Substitutions in an antibody Fv modelled against a Pseudomonas DUF695 domain-containing protein

Target: MIYKGLDSISLTEKRALPFKIRIVWKYTSTGVIPERRDAIRMAEMEKLIVPAVEDKGLAKWVCTVTGGHQREWIFYAQNDEAFTARTRSALSQGGPYPIELSARRDVVLSTGSQPADNLAEVIRITPKKCVE

Starting Fv: VH: DVQLQESGPSLVKPSQTLSLTCSVTGDSRPLFVWSWIRKFPGNRLEYMGYVDDDDEPEYNPSLKSRISITRDTSKNQYYLDLNSVTTEDTATYYCANWSGSYWGQGTLVTVSA VL: DIVLTQSPATLSVTPGNSVSLSCRASQSVEDYLHWYQQKSHESPRLLIKYATTRESGIPSRFRGRGRGTRFRLSINSVETEDFGMYFCQQSQSLPFTFGGGTKLEIK

This is the structural model for those sequences.
């Protein structure tokens, strides 16, 4: 597994972005990483999606995980329907990009007591947590 | 939209280096990979190679000893150098983005003594 | 190298009729197969990408199908502007290769 992404996100920002969006591209390759023919297309897709969904704070690109003959892009988003609409619009002129998009609410756990400093607290992002 | 235009000499002598420039204008986002393709007399097309943002070219193996594809991002220009040409290199040369959505108009290069 | 064999070499058609052009690969190219049109003194024009997806601005009368080693380009109700050369191209592995072309001409 190859991981690229954030080490952490502020608790305040994560609470504003309650949806976890997974975009998955399954590829064929003789090795662990995509062949260059697909890596170029993945990079083109990123250059379209990321600015479109990050605009005005709708979403944040958290990590990308490559391995097991798939690449996963993980975002946190304010709204899953808005994310999907912007993605569809951003990709309308390019492609095809053979991706599957899924979304779920990703609730930030409270401890059951008041946080000592809610604005300063961060959530560590590990490769395991990113893909969970 | 994006426009591509090839420029360079139309006549090159055998054993010399053929050097062509591809100039890219317009909003080229998200495009970052640029290719060279040539068409021989008789309608045979040959993919020559490409270069990306990391100056990582990939070449047709039949040309690998003679070809260089490079770029100058400050000018948004991409270059083809083909060394040691023969009359068999006479063709119309095109630049294109990697997916083939945008092509230049093509430039005929004749290799003749 | 992956060889792409196009057939027929020449296809004569009366405008208004439909045609189908063939491209066969010497080994599987999955869906990494693209179709281009080229008219005299023009640059190639991408019609179909990844076997079945029309490029933006391409009329719906052009339709691609196939996967693996056998591909077809259909043109329903051929129009006079459709006459010219048609090429398939694979991008599954280097060197990327083109077919020898099919000439579509007026009957």
């Amino acid at each position: 597994m190859i991981y690229k992404g954030l080490d952490s996100i502020s608790l305040t920002e994560k609470r504003a972005l309650p949806f976890k969006i997974r975009i998955v591209w399954k590829y064929t390759s003789t090795g662990v990483i995509p062949e260059r023919r697909d890596a170029i297309r993945m990079a083109e897709m990123e250059k379209l999606i990321v600015p479109a969904v990050e605009d005005k704070g709708l979403a944040k690109w958290v990590c990308t995980v490559t391995g097991g003959h798939q690449r996963e892009w993980i975002f946190y988003a304010q709204n899953d329907e808005a994310f999907t609409a912007r993605t569809r619009s951003a990709l309308s002129q390019g492609g095809p990009y053979p991706i599957e998009l899924s979304a779920r609410r990703d609730v930030v756990l409270s401890t059951g007591s008041q946080p000592a400093d809610n604005l300063a607290e961060v959530i560590r992002i590990t490769p395991k947590k990113c893909v969970e | 939209d994006v426009q591509l235009q090839e420029s360079g000499p139309s006549l090159v002598k055998p054993s010399q280096t053929l050097s062509l420039t591809c100039s890219v204008t317009g909003d080229s986002r998200p495009l970052f990979v640029w290719s060279w393709i040539r068409k021989f007399p008789g309608n045979r097309l040959e993919y020559m190679g490409y270069v990306d943002d990391d100056d990582e070219p990939e070449y047709n193996p039949s040309l690998k000893s003679r070809i260089s594809i490079t770029r100058d991002t400050s000018k948004n220009q991409y270059y083809l150098d083909l060394n040691s040409v023969t009359t068999e290199d006479t063709a119309t040369y095109y630049c294109a983005n990697w997916s083939g959505s945008y092509w230049g108009q093509g430039t005929l290069v004749t290799v003749s003594a | 190298d992956i060889v792409l064999t196009q057939s027929p070499a020449t296809l004569s058609v009366t405008p208004g009729n439909s045609v189908s052009l063939s491209c066969r690969a010497s080994q599987s190219v999955e869906d990494y197969l693209h179709w281009y049109q080229q008219k005299s003194h023009e640059s190639p024009r991408l019609l179909i990408k990844y076997a079945t997806t029309r490029e933006s601005g391409i009329p719906s009368r052009f339709r691609g199908r196939g996967r693996g080693t056998r591909f077809r380009l259909s043109i329903n109700s051929v129009e006079t502007e459709d006459f010219g050369m048609y090429f398939c191209q694979q991008s599954q592995s280097l060197p990327f290769t083109f077919g020898g072309g099919t000439k579509l001409e007026i009957k």

Numbering is sequential along each chain; antibody residues are marked heavy or light, and all others belong to the target. All structures and outcomes here were computed, with no assay behind them.

The site centred on a helical stretch from Arg36 to Leu48, rich in charged side chains, with loops at Thr28 and Gln93 to Pro96 nearby. In the starting model, the heavy chain lay along the helix, while the light chain met Arg37, Asp38, Arg41 and both loops. Each step was compared with the baseline, the best design up to that point.

Step 1. Light E30S, S56R and S91T, one in each light CDR, made predicted binding far weaker. Light Glu30 had hydrogen-bonded to Thr28 and light Ser56 to Gln93, while light Ser91 had grazed Arg37. The variant gave no reliable pose, so the cause could not be traced, and the starting design remained the baseline.

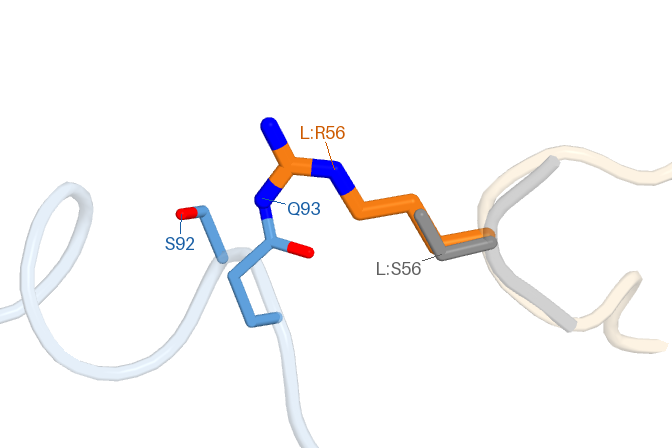
Light S56R near Ser92 and Gln93, overlaid on the earlier pose, with the old side chain gray, the new one orange and target residues blue. Each close-up shows one of several predicted models, with close polar atoms joined by dashes; some don't hold up in repeat predictions, and the text doesn't count them.

Step 2. Heavy L31I (CDR-H1), heavy W98F (CDR-H3) and light Q92E (CDR-L3) gave a better predicted binder. Heavy Phe98 kept the tryptophan's packing on Arg37 and Ile40, though not Arg41, and heavy residue 31 lost a marginal contact with Glu44. Light Glu92 retained the backbone hydrogen bond to Arg37. Its negative charge may have suited this arginine-rich surface, but no single substitution could be credited. All three entered the baseline.

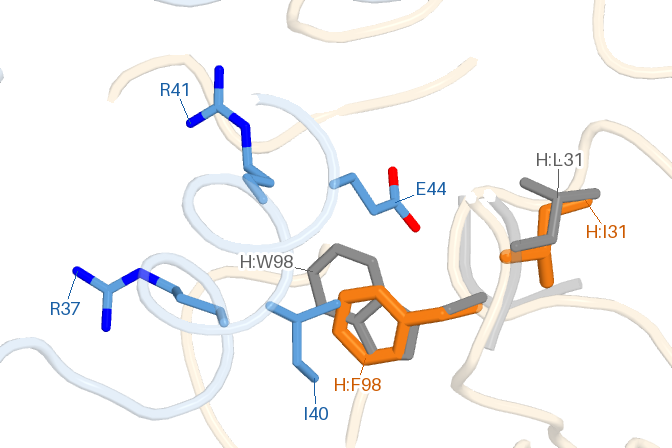
Heavy W98F and L31I with Arg37, Ile40, Arg41 and Glu44.

Step 3. With heavy Y50M (CDR-H2) and light Y32F (CDR-L1), the Fv was predicted to bind worse. Methionine kept the contact with Ile40 but no longer packed on Arg36, which also lost its hydrogen bond to the backbone of heavy Glu56. Phenylalanine still lay against Arg37 and Asp38 but, lacking a hydroxyl, could not hydrogen-bond to Asp38. Either loss could have mattered, and both tyrosines were retained.

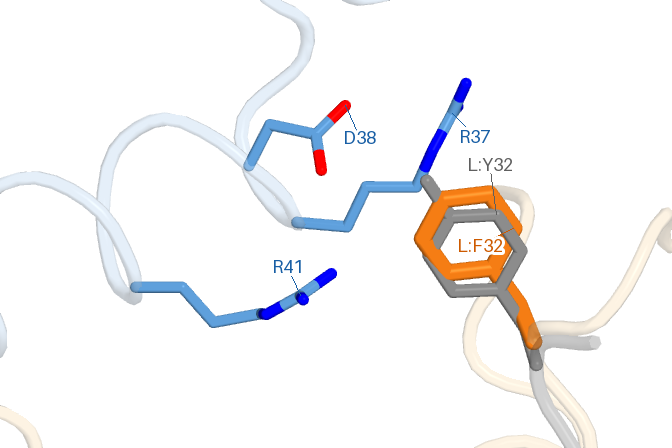
Light Y32F beside Arg37, Asp38 and Arg41.

Step 4. Heavy P30T (CDR-H1) and F98R were together predicted to be highly damaging. Threonine kept only Leu48 of the proline's partners, losing Glu44 and Lys47. Heavy Arg98 formed a salt bridge with Glu44, but gave up packing on Arg37 and brought a positive charge close to Arg41. Repulsion and lost packing plausibly outweighed the new ion pair. The baseline stood.

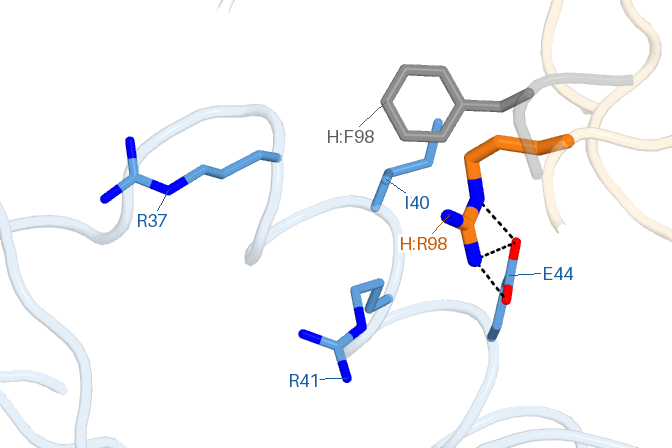
Heavy F98R among Arg37, Ile40, Arg41 and Glu44.

Step 5. After light E55Q (CDR-L2) and F96Y (CDR-L3), predicted binding was stronger. Neither position had made a stable contact; now light Gln55 packed on Pro96 and light Tyr96 brushed Arg37. The pose also shifted. Heavy Ile31 settled on Lys47 and Leu48, heavy Pro30 left Leu48, and heavy Phe32 exchanged Ile40 and Ala43 for Gly94. The benefit may have come from this reseating as much as from either side chain. Both substitutions were carried forward.

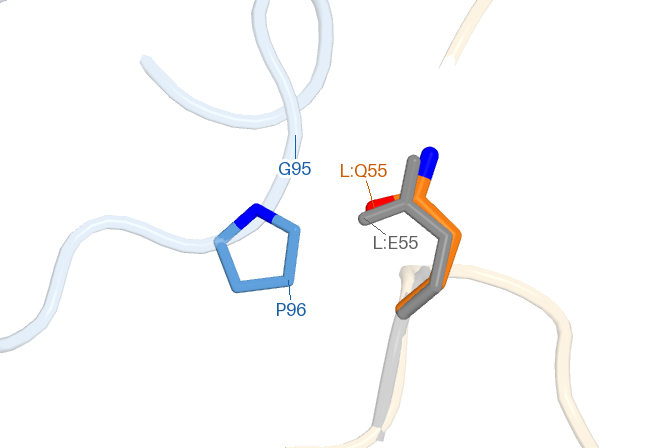
Light E55Q near Gly95 and Pro96, with the old binder overlaid on the new pose.

Step 6. Light Y32D and Y50F (CDR-L2) produced a much poorer predicted binder, with no dependable pose. In the baseline, light Tyr32 packed on Thr28, Arg37 and Asp38 and hydrogen-bonded to each, reaching Thr28 through the target backbone. Light Tyr50 bonded to Arg41 and rested on Pro98. Aspartate probably lacked the reach and risked repelling Asp38, while phenylalanine had no hydroxyl for Arg41. The pair was discarded.

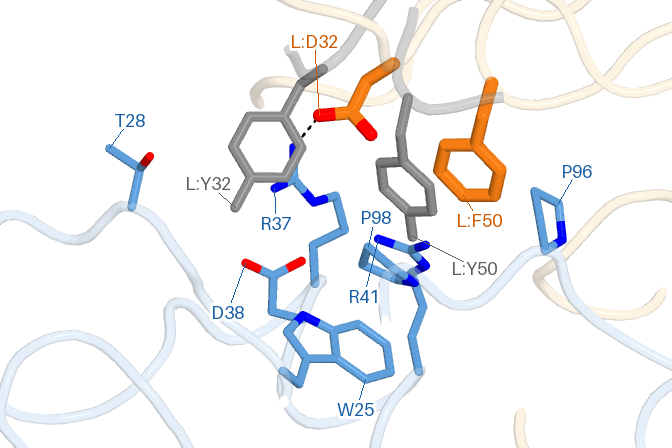
Light Y32D and Y50F with Trp25, Thr28, Arg37, Asp38, Arg41, Pro96 and Pro98.

Step 7. Heavy Y50D and Y102D (CDR-H3) were predicted to be deleterious. In a different pose, heavy Asp50 made a salt bridge with Arg36, replacing the tyrosine's hydrogen bond to Arg36 and its packing on Arg36 and Ile40. Heavy Tyr102 had packed on Gln93 and bonded to its backbone, whereas aspartate found no lasting partner. One ion pair apparently could not replace two rings, and the baseline was unchanged.

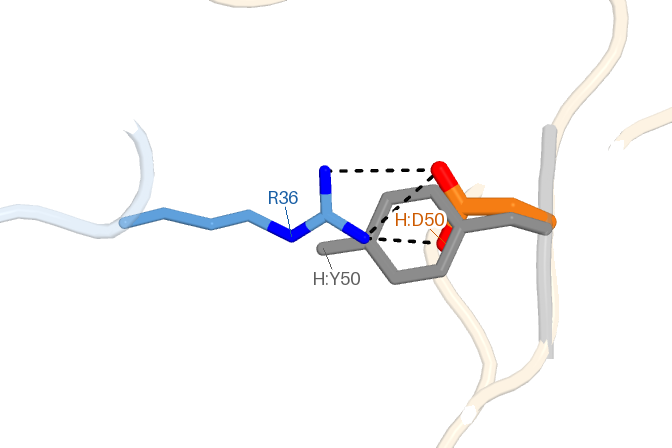
Heavy Y50D at Arg36, with the old binder overlaid on the new pose.

Step 8. The combination of heavy I31Y, heavy E58D (CDR-H2) and light Y50W was predicted to bind far worse. It altered the packing on Lys47 and Leu48, shortened an acid paired with Arg36, and removed the hydroxyl available to Arg41, respectively. Without a credible pose, crowding by the larger rings and loss of reach remained conjectures. None was kept.

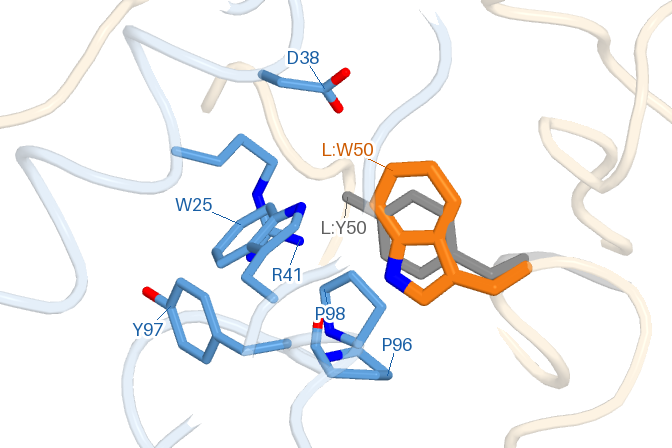
Light Y50W, overlaid on the earlier pose, near Trp25, Asp38, Arg41 and Pro96 to Pro98.

Step 9. Heavy D55G (CDR-H2), heavy S101R (CDR-H3) and light S91D were predicted to be neutral overall. Heavy residue 55 made no stable contact in either form, and light residue 91 still only grazed Arg37. Heavy Ser101 had brushed Gly94 and Gly95; the longer arginine packed on Gln93 and bonded to the backbone of Ser92. However, heavy Ile31 left Lys47 and Leu48, so gains and losses may have cancelled. The baseline was retained.

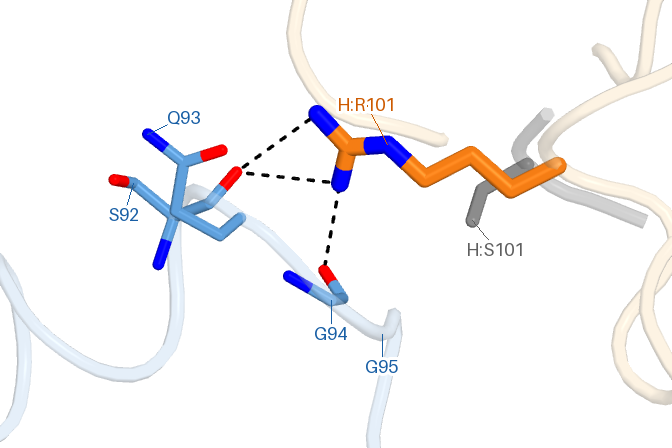
Heavy S101R beside the loop from Ser92 to Gly95.

Step 10. Predicted binding was much weaker with heavy I31W and F32A, neighbours in CDR-H1. The pose shifted, and tryptophan took over the phenylalanine's place against Glu44, Gln93 and Gly94. This vacated the isoleucine's position on Lys47 and Leu48, and alanine scarcely reached Lys47. Heavy Phe98 and Ser99 also lost Arg41. Moving the ring by one residue seemed to unsettle the wider interface, and the variant was dropped.

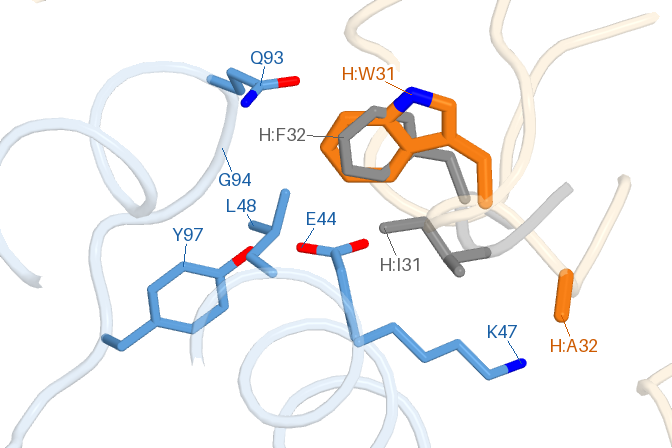
Heavy I31W and F32A with Glu44, Lys47, Leu48, Gln93, Gly94 and Tyr97.

Step 11. Heavy S99P (CDR-H3) with light Y32R was predicted to be severely deleterious, and no convincing pose emerged. Heavy Ser99 had packed on Arg41, and proline may have distorted its loop. Arginine removed the tyrosine's network with Thr28, Arg37 and Asp38 and would have added positive charge beside Arg37. Neither substitution was adopted.

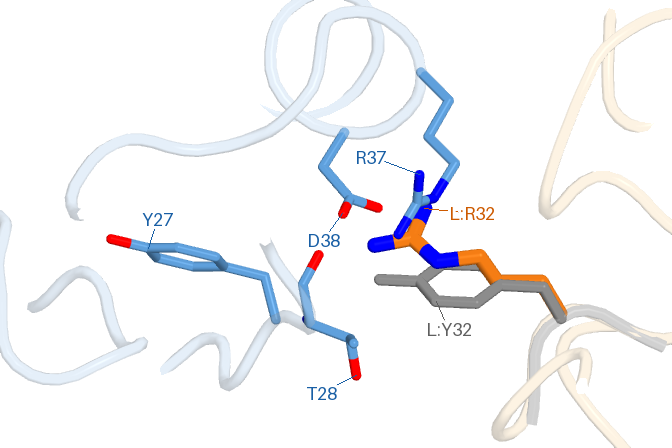
Light Y32R, overlaid on the earlier pose, near Tyr27, Thr28, Arg37 and Asp38.

Step 12. Heavy Y50H and S101T yielded a far poorer predicted binder, whose placement was uncertain. The shorter histidine may have failed to span Arg36 and Ile40 as tyrosine did, consistent with the methionine and aspartate variants. Threonine added a branch close to Gly94 and Gly95, which could also have contributed. The baseline carried on.

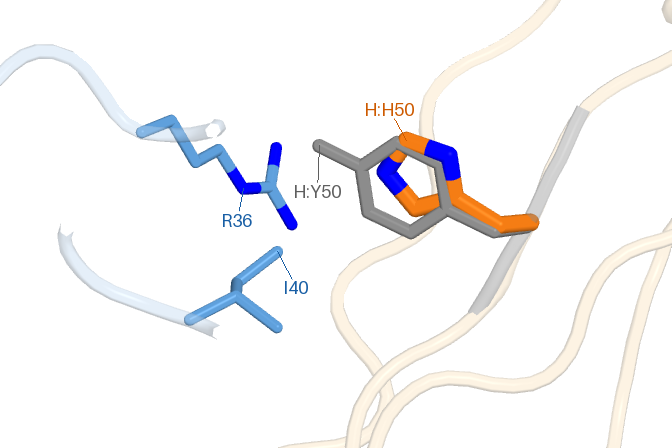
Heavy Y50H, overlaid on the earlier pose, beside Arg36 and Ile40.

Step 13. Heavy V33A (CDR-H1), heavy S101R and light R54L (CDR-L2) were predicted to be strongly damaging. In a shifted pose, alanine still touched Ile40 but lacked the valine's backbone hydrogen bond to Glu44, and heavy Ile31 left Lys47 and Leu48. Heavy Arg101 bonded to the Gln93 backbone, while light residue 54 lost a faint contact with Pro96. Since heavy S101R had been tolerated in step 9, suspicion fell on its partners or on the combination. The set was rejected.

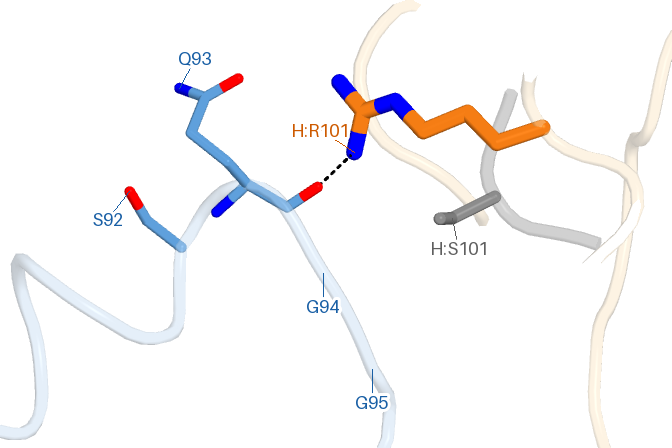
Heavy S101R with Ser92, Gln93, Gly94 and Gly95.

Step 14. Light E30S and S91D together were predicted to be advantageous. The contacts did not explain why: light residue 30 still packed on Thr28, light residue 91 still grazed Arg37, and heavy Val33 lost its bond to Glu44. An acid near Arg37 may have helped electrostatically. Both substitutions had appeared earlier in sets that brought no gain, showing how accompanying changes can obscure an effect. The pair joined the baseline.

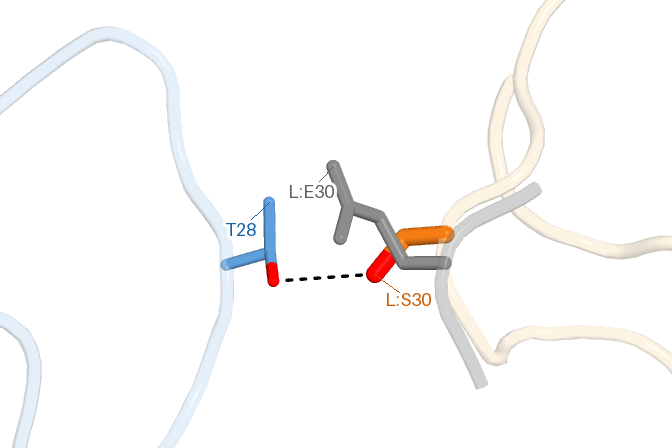
Light E30S beside Thr28.

Step 15. With heavy D52Q (CDR-H2) and S99L, predicted binding was far weaker, and no pose could be trusted. Glutamine removed the charge that had paired with Arg36. Heavy Ser99 had packed on Arg41 and hydrogen-bonded to the Gly94 backbone; leucine, like proline earlier, offered no hydroxyl and may have fitted poorly. Both were discarded.

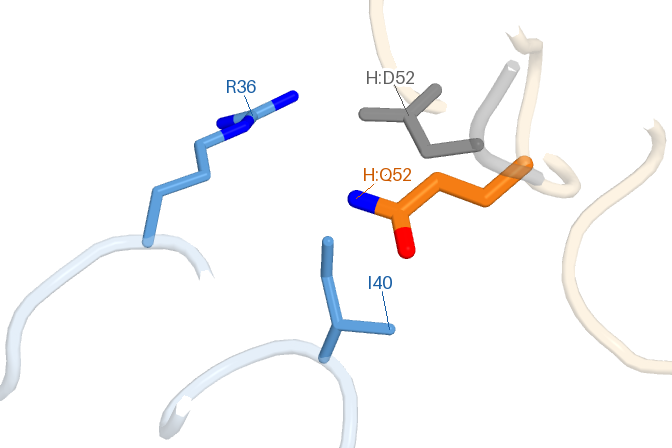
Heavy D52Q near Arg36 and Ile40.

The best design was that of step 14, a far better predicted binder than the start, with a confidently modelled interface. It carried heavy L31I and W98F and light E30S, E55Q, S91D, Q92E and F96Y.

Final Fv: VH: DVQLQESGPSLVKPSQTLSLTCSVTGDSRPIFVWSWIRKFPGNRLEYMGYVDDDDEPEYNPSLKSRISITRDTSKNQYYLDLNSVTTEDTATYYCANFSGSYWGQGTLVTVSA VL: DIVLTQSPATLSVTPGNSVSLSCRASQSVSDYLHWYQQKSHESPRLLIKYATTRQSGIPSRFRGRGRGTRFRLSINSVETEDFGMYFCQQDESLPYTFGGGTKLEIK

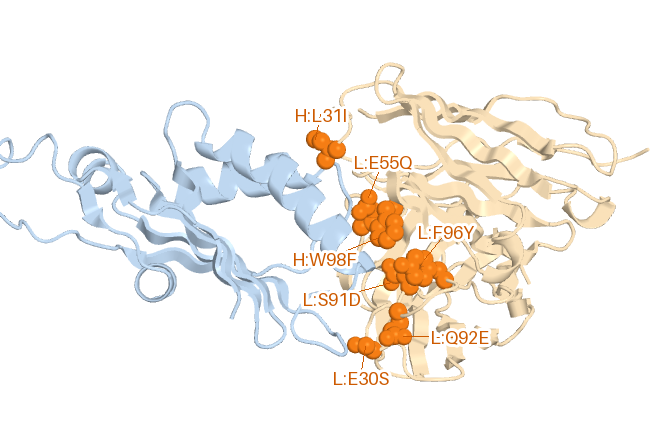
The final complex, with the target pale blue, the binder pale orange and side chains differing from the start as orange spheres.

Although grouped substitutions left individual contributions uncertain, the predictions favored meeting this target's arginines with both rings and acids. Arg36 was held by heavy Tyr50, Asp52 and Glu58, and heavy Phe98 covered Arg37, Ile40 and Arg41. Light Tyr32 supplied a ring and hydroxyl to Thr28, Arg37 and Asp38, and light Tyr50 a hydrogen bond to Arg41. Further along, the models favored aliphatic heavy Ile31 on Lys47 and Leu48, acidic heavy Asp53 paired with Lys47, and aromatic heavy Phe32 between Glu44 and the Gln93 loop. Small, polar heavy Ser99 and heavy Tyr102 bonded to that loop's backbone.

The predictions disfavored variants that replaced these tyrosines, enlarged heavy residue 31, exchanged heavy Ser99 for a nonpolar residue, stripped charge from heavy residue 52, or put arginine beside Arg37 or Arg41. They favored modest changes that preserved the aromatic contacts, including added acids in CDR-L3 near Arg37.